The binder, a nanobody, covered a largely helical surface of a putative bacterial nucleotidyltransferase, together with adjoining strand and loop residues. This surface mixed aliphatic and aromatic side chains with polar and charged ones. All structures and binding effects described here were computed, and none was measured.

Target sequence: MNNTGLNNKYIEDINKIFAQYDQVEKVVLYGSRATGTYNERSDVDLVVFGENINRHIIIQIKNELEELNVPYLIDLIDYKTIDNENLVVHINRVGVEFYKKVTSDW

Starting nanobody: QVQLQESGGGLVQAGGSLRLSCAASGRLSLFYQVGWYRQAPGKEREFVATIDLEGSTKYADSVKGRFTISRDNAKNTVYLQMNSLKPEDTAVYYCAAARLLLPGESPTDASSYDYWGQGTQVTVSS

Residues are numbered sequentially along each chain, not by an antibody scheme. Each trial was compared with the reference, the best design up to that point.

In trial 1, p.Tyr32Arg/p.Glu54Lys lowered predicted affinity sharply. Binder Tyr32 (CDR1) had rested against target Val89 and Asn92, while binder Glu54 (CDR2) had touched target Val89 and formed a salt bridge with Arg93. The variant could not be placed reliably, so repulsion between the new positive charges and that arginine remained a conjecture.

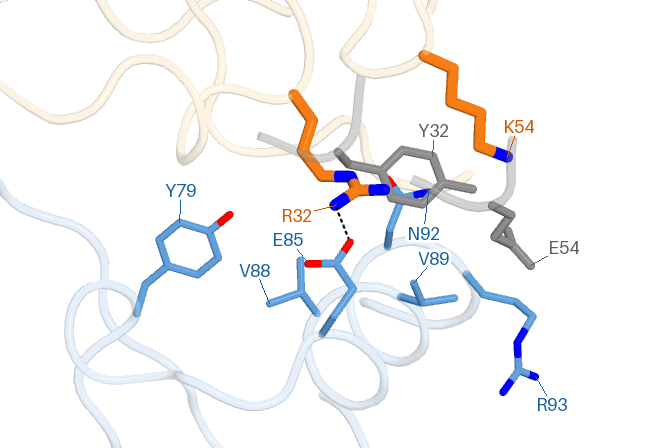
The p.Tyr32Arg/p.Glu54Lys sites near target Val89, Asn92 and Arg93, with old side chains gray, new ones orange and target residues blue. Each close-up shows one of several predicted models, with close polar atoms joined by dashes; the text follows the consensus of the predictions, so the two can differ.

Trial 2, p.Arg27Ser/p.Glu54Arg, made binding less likely, by the model. In CDR1, serine lost the arginine's hydrogen bond to the backbone of target Ile82, probably for lack of reach. Binder Arg54 still touched target Val89 but could not pair with Arg93. A new hydrogen bond from binder Ser29 to target Glu85 evidently did not compensate.

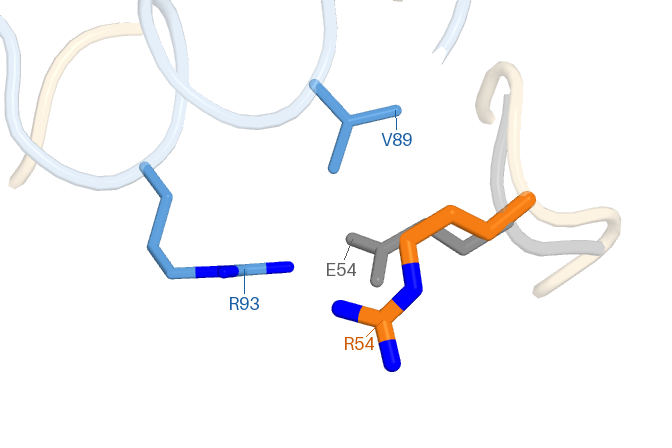
The p.Glu54Arg site beside target Val89 and Arg93.

With p.Glu54Ala/p.Pro103Ile in trial 3, predicted affinity fell. Alanine kept neither of the glutamate's contacts, and isoleucine in CDR3 lost the proline's packing against target Arg93. Either loss may have outweighed the salt bridge gained between binder Arg27 and target Asp83.

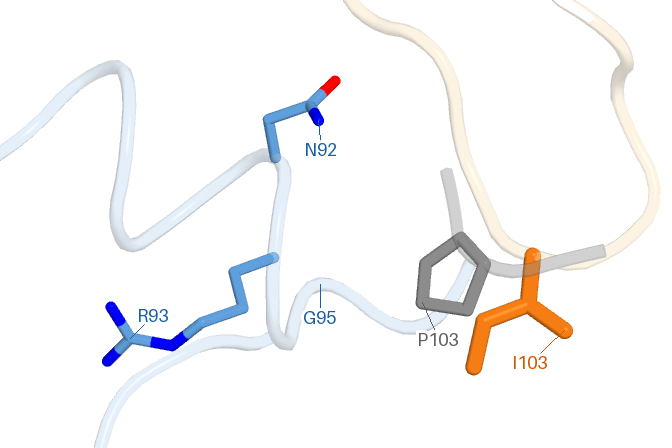
The p.Pro103Ile site with target Asn92, Arg93 and Gly95.

Trial 4 introduced p.Leu30Phe/p.Leu101Thr, and predicted affinity fell steeply. Binder Leu30 (CDR1) had lain against target Tyr79 and Lys80, its backbone hydrogen-bonded to that tyrosine, and binder Leu101 (CDR3) had bonded through its backbone to target Asn92. A rigid ring may not have fitted the space at position 30, but no dependable pose was available to confirm this.

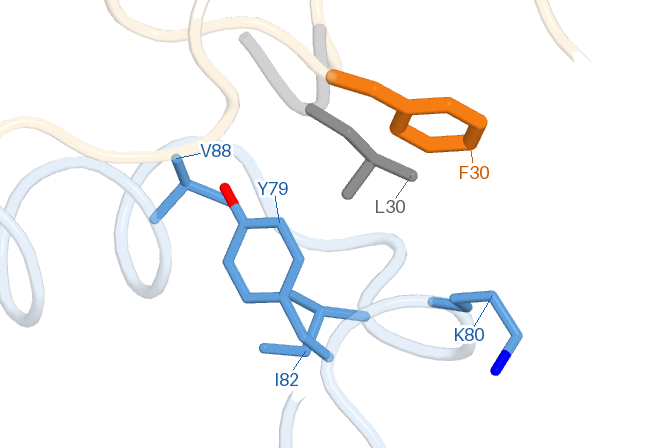
The p.Leu30Phe site among target Tyr79, Lys80, Ile82 and Val88.

The p.Ser29Asn/p.Tyr32Asn variant of trial 5 was far less likely to bind, by the model, and its position was uncertain. In CDR1, Ser29 had touched target Glu85. Replacing the nearby tyrosine with a small amide plausibly removed nonpolar cover from target Val89, although the two mutations were not separated.

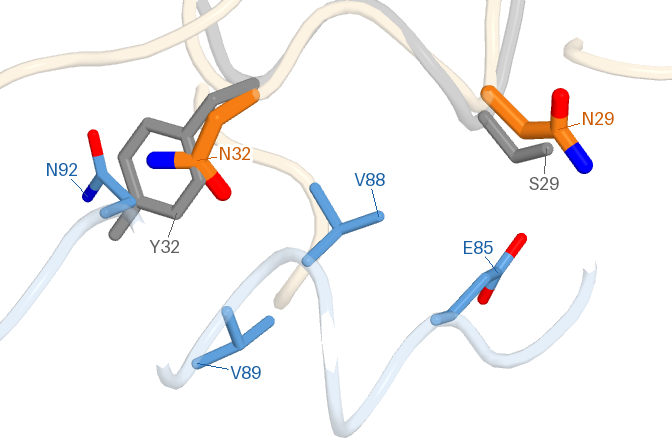
The p.Ser29Asn/p.Tyr32Asn sites with target Glu85, Val89 and Asn92.

In trial 6, p.Glu54Leu/p.Arg99Tyr raised predicted affinity. Binder Arg99 (CDR3) had formed a salt bridge with target Glu25 but also sat near the like-charged Lys26. Tyrosine preserved the packing against target Phe49 and Tyr79 and the backbone hydrogen bond to the latter, and added a hydrogen bond to target Glu51. Binder Leu54 retained contact with target Val89, while binder Leu100 lost touch with target Tyr79. Neutral side chains matched to aromatic and aliphatic neighbours apparently repaid the lost salt bridges, though neither mutation could be credited alone. Both entered the reference.

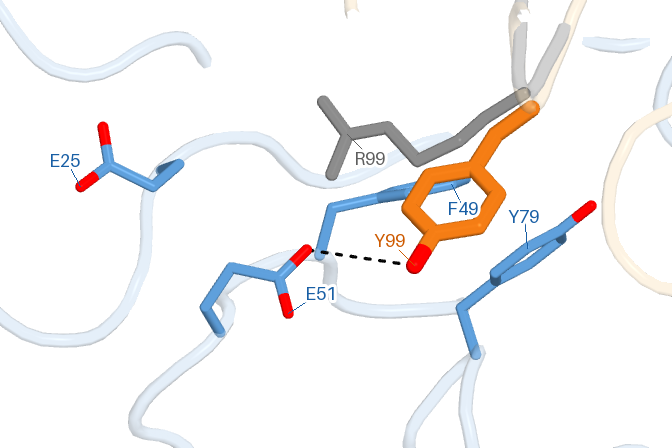
The p.Arg99Tyr site with target Glu25, Phe49, Glu51 and Tyr79.

Trial 7, p.Leu101Tyr/p.Tyr115His, brought a fall in predicted affinity. Both CDR3 positions kept their hydrogen bonds, from the backbone of 101 to target Asn92 and from 115 to target Glu51, so the contacts did not explain the decline.

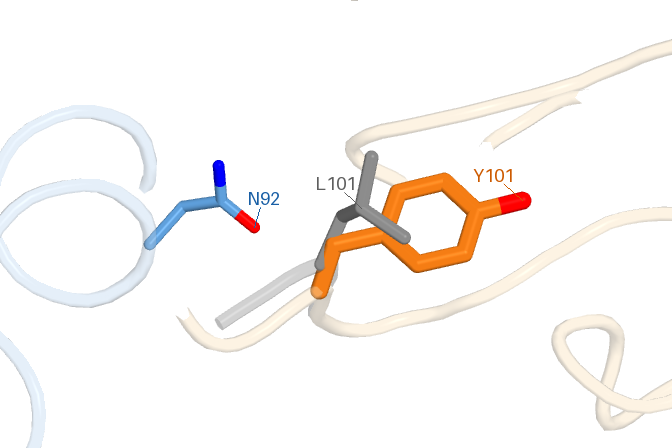
The p.Leu101Tyr site beside target Asn92.

After p.Leu102Tyr/p.Tyr115Asn in trial 8, the model judged binding much less likely and gave no trustworthy arrangement. Binder Leu102 (CDR3) had sat against target Gly95, where a tyrosine may have been too bulky. Asparagine at 115 may also have been too short to reach target Glu51.

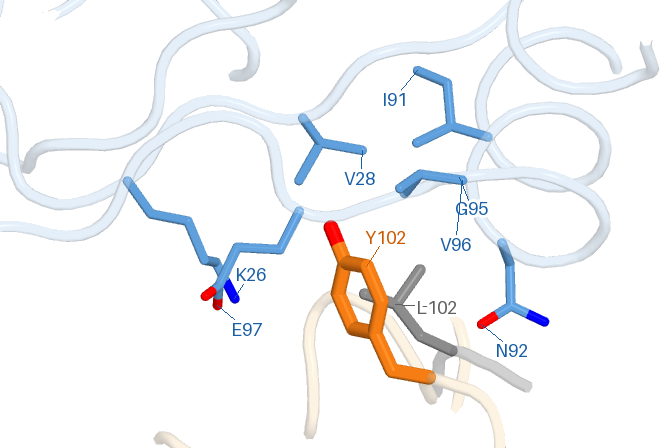
The p.Leu102Tyr variant laid onto the reference pose, near target Val28, Ile91 and Gly95.

Trial 9 combined p.Tyr32Phe/p.Tyr99Asp, with a large drop in predicted affinity. The complex was too uncertain for contacts to be assigned. Aspartate removed the ring that had met target Phe49 and Tyr79 and would presumably have been repelled by Glu51. The missing hydroxyl at binder position 32 could also have contributed.

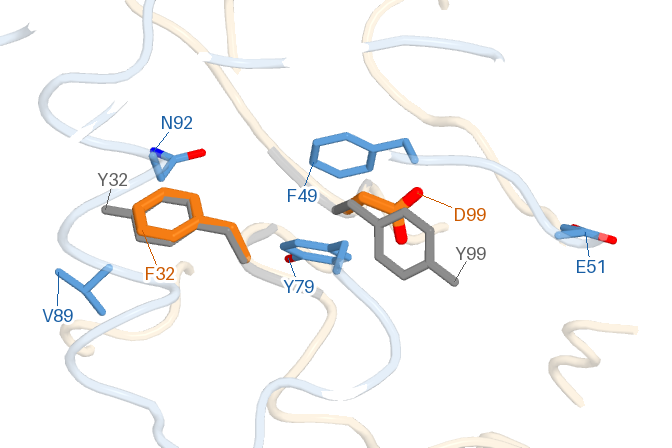
The p.Tyr32Phe/p.Tyr99Asp sites with target Phe49, Glu51, Tyr79, Val89 and Asn92.

In trial 10, p.Leu30Val/p.Leu53Phe left the nanobody far less likely to bind, by the model. Binder Leu30 had reached target Tyr79, Lys80 and Ile82, whereas the shorter valine only grazed the first two. Phenylalanine in CDR2 kept the leucine's contacts with target Glu85 and Val88. Binder Arg27, Ser29 and Tyr32 lost their respective contacts with target Ile82, Glu85 and Val89, suggesting that CDR1 had loosened as a whole.

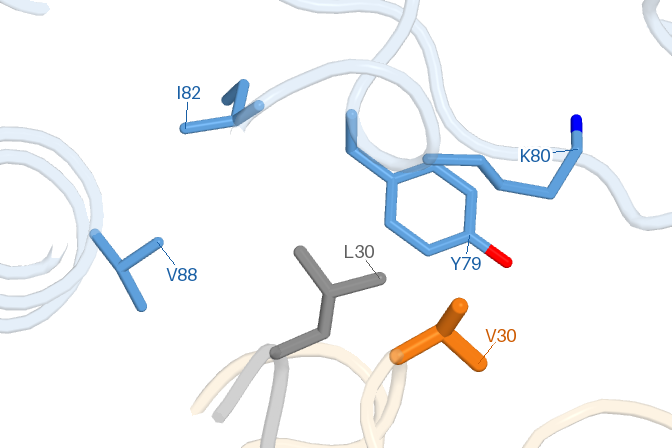
The p.Leu30Val site with target Tyr79, Lys80 and Ile82.

With p.Arg27Tyr/p.Leu102Ser in trial 11, predicted affinity fell greatly, and no credible binding geometry emerged. Binder Arg27 had hydrogen-bonded to the backbone of target Lys80 and Ile82, an arrangement that tyrosine probably could not reproduce. Serine at 102 also offered little surface to lay against target Gly95.

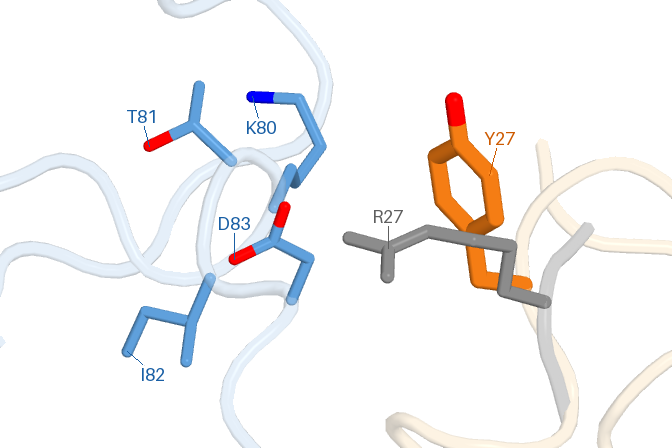
The p.Arg27Tyr site beside target Lys80, Thr81, Ile82 and Asp83.

Trial 12, p.Leu30Ile/p.Tyr32His, reduced predicted affinity severely and left the docking unresolved. Isoleucine branches closer to the backbone than leucine and may have fitted poorly against target Tyr79, while histidine offered target Val89 a smaller, more polar ring. Either could have been responsible.

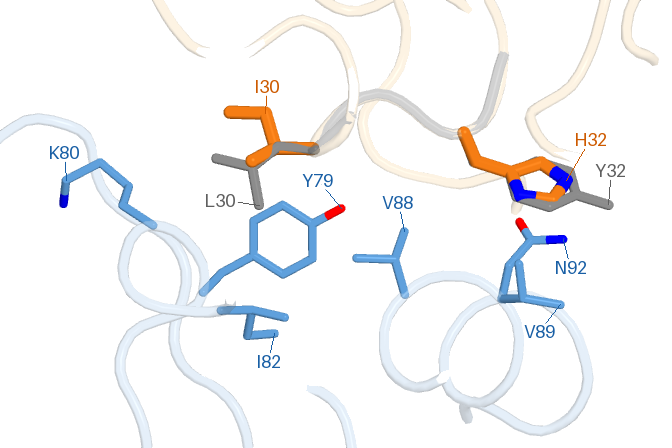
The p.Leu30Ile/p.Tyr32His variant laid onto the reference pose, with target Tyr79, Lys80, Val89 and Asn92.

The p.Arg27Asn/p.Ser29Asp variant of trial 13 was less likely to bind, by the model. Asparagine lost the arginine's bonds to the target backbone, and aspartate placed a negative charge beside target Glu85. Both changes seemed unfavorable, although binder Leu100 regained contact with target Tyr79.

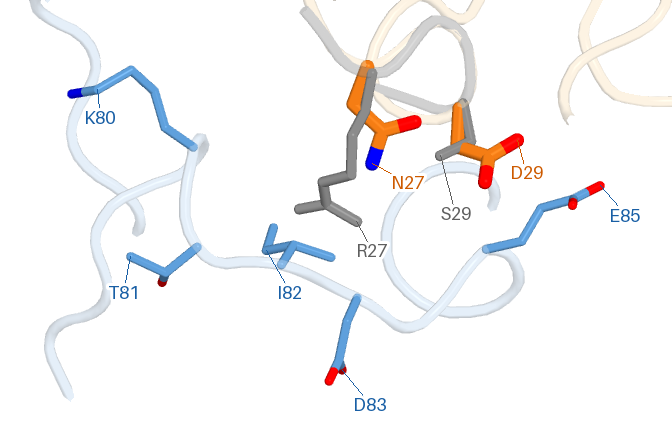
The p.Arg27Asn/p.Ser29Asp sites with target Lys80, Ile82 and Glu85.

Trial 14 introduced p.Leu101Val/p.Asp109Pro, and predicted affinity rose. Valine kept the backbone hydrogen bond to target Asn92, and binder position 109 made no lasting contact before or after. The gains lay elsewhere in CDR3, where Leu102 now reached target Val28 and Pro103 reached target Val94. Valine and proline both restrict backbone motion and may have shaped the loop favorably, but their separate effects were unknown. Both were carried into the reference.

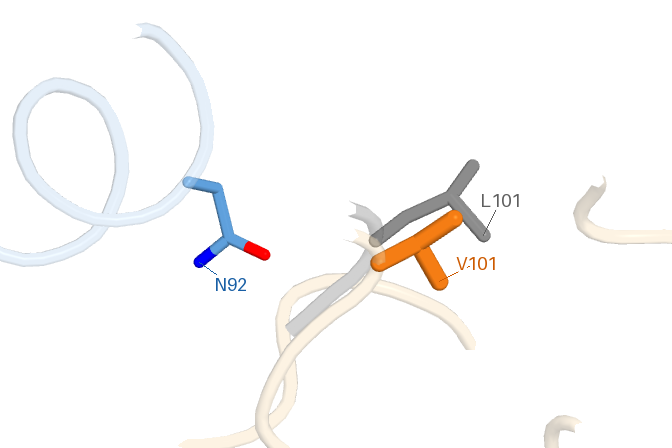
The p.Leu101Val site beside target Asn92.

In trial 15, p.Leu53Phe/p.Leu54Val caused a steep fall in predicted affinity. Binder Leu53 had covered target Val88 and Val89, whereas phenylalanine met Glu85 and Val89. The shorter binder Val54 no longer reached target Val89. Binder Leu30 also lost target Ile82, although binder Leu100 gained target Val28. Poorer coverage of the helical valines was a plausible cause.

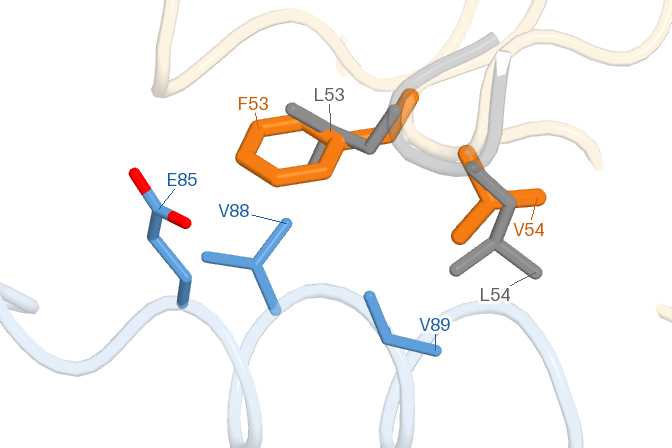
The p.Leu53Phe/p.Leu54Val sites with target Glu85, Val88 and Val89.

Trial 16, p.Tyr32Ser/p.Leu102Asp, made binding much less likely, by the model. Serine hydrogen-bonded to target Asn92 but gave up Val89, and aspartate abandoned target Val28 and Gly95. Binder Pro103 came away from target Arg93 and Val94, and binder Tyr115 lost its packing against target Glu51. The added polar bond apparently could not replace so much close contact.

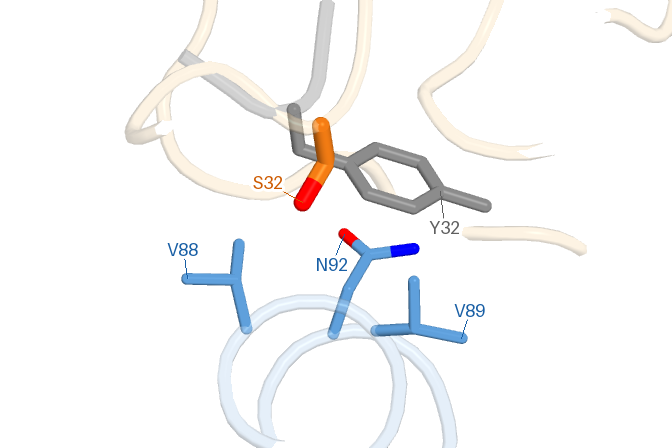
The p.Tyr32Ser site with target Val88, Val89 and Asn92.

The best design overall came from trial 14 and carried p.Glu54Leu/p.Arg99Tyr/p.Leu101Val/p.Asp109Pro. Its predicted affinity was far above that of the starting nanobody, and its interface was modelled with moderate confidence.

Final nanobody: QVQLQESGGGLVQAGGSLRLSCAASGRLSLFYQVGWYRQAPGKEREFVATIDLLGSTKYADSVKGRFTISRDNAKNTVYLQMNSLKPEDTAVYYCAAAYLVLPGESPTPASSYDYWGQGTQVTVSS

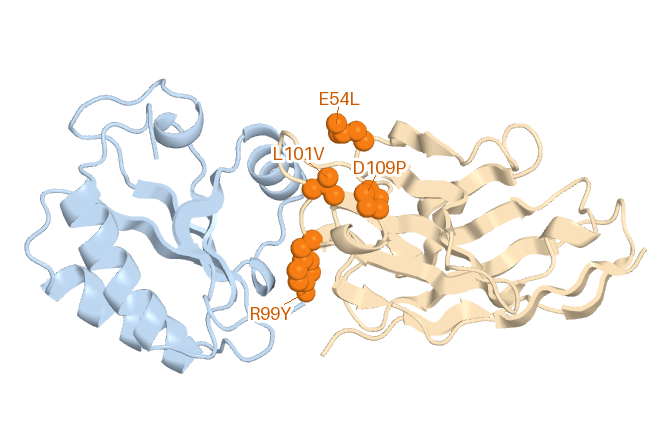
The final complex, with the target pale blue, the binder pale orange and side chains that differ from the start as orange spheres.

Taken together, the predictions favored closely fitted nonpolar side chains supported by hydrogen bonds, although paired mutations left individual preferences as inferences. In CDR1, they favored a long donor, Arg27, for the backbone of target Lys80 and Ile82, a small neutral Ser29 beside target Glu85, Leu30 against target Tyr79, and Tyr32 over target Val89 and Asn92. In CDR2, leucines at 53 and 54 suited the helix bearing target Val88 and Val89. In CDR3, they favored Tyr99 against target Phe49 and Tyr79, Tyr115 at target Glu51, and Leu102 and Pro103 around target Val28 and Arg93 to Gly95, accompanied by binder Val101 and Pro109. They disfavored positive charge or short side chains at binder position 54, aspartate at 29, 99 or 102, phenylalanine at 53, and every replacement tried at 27, 30 and 32.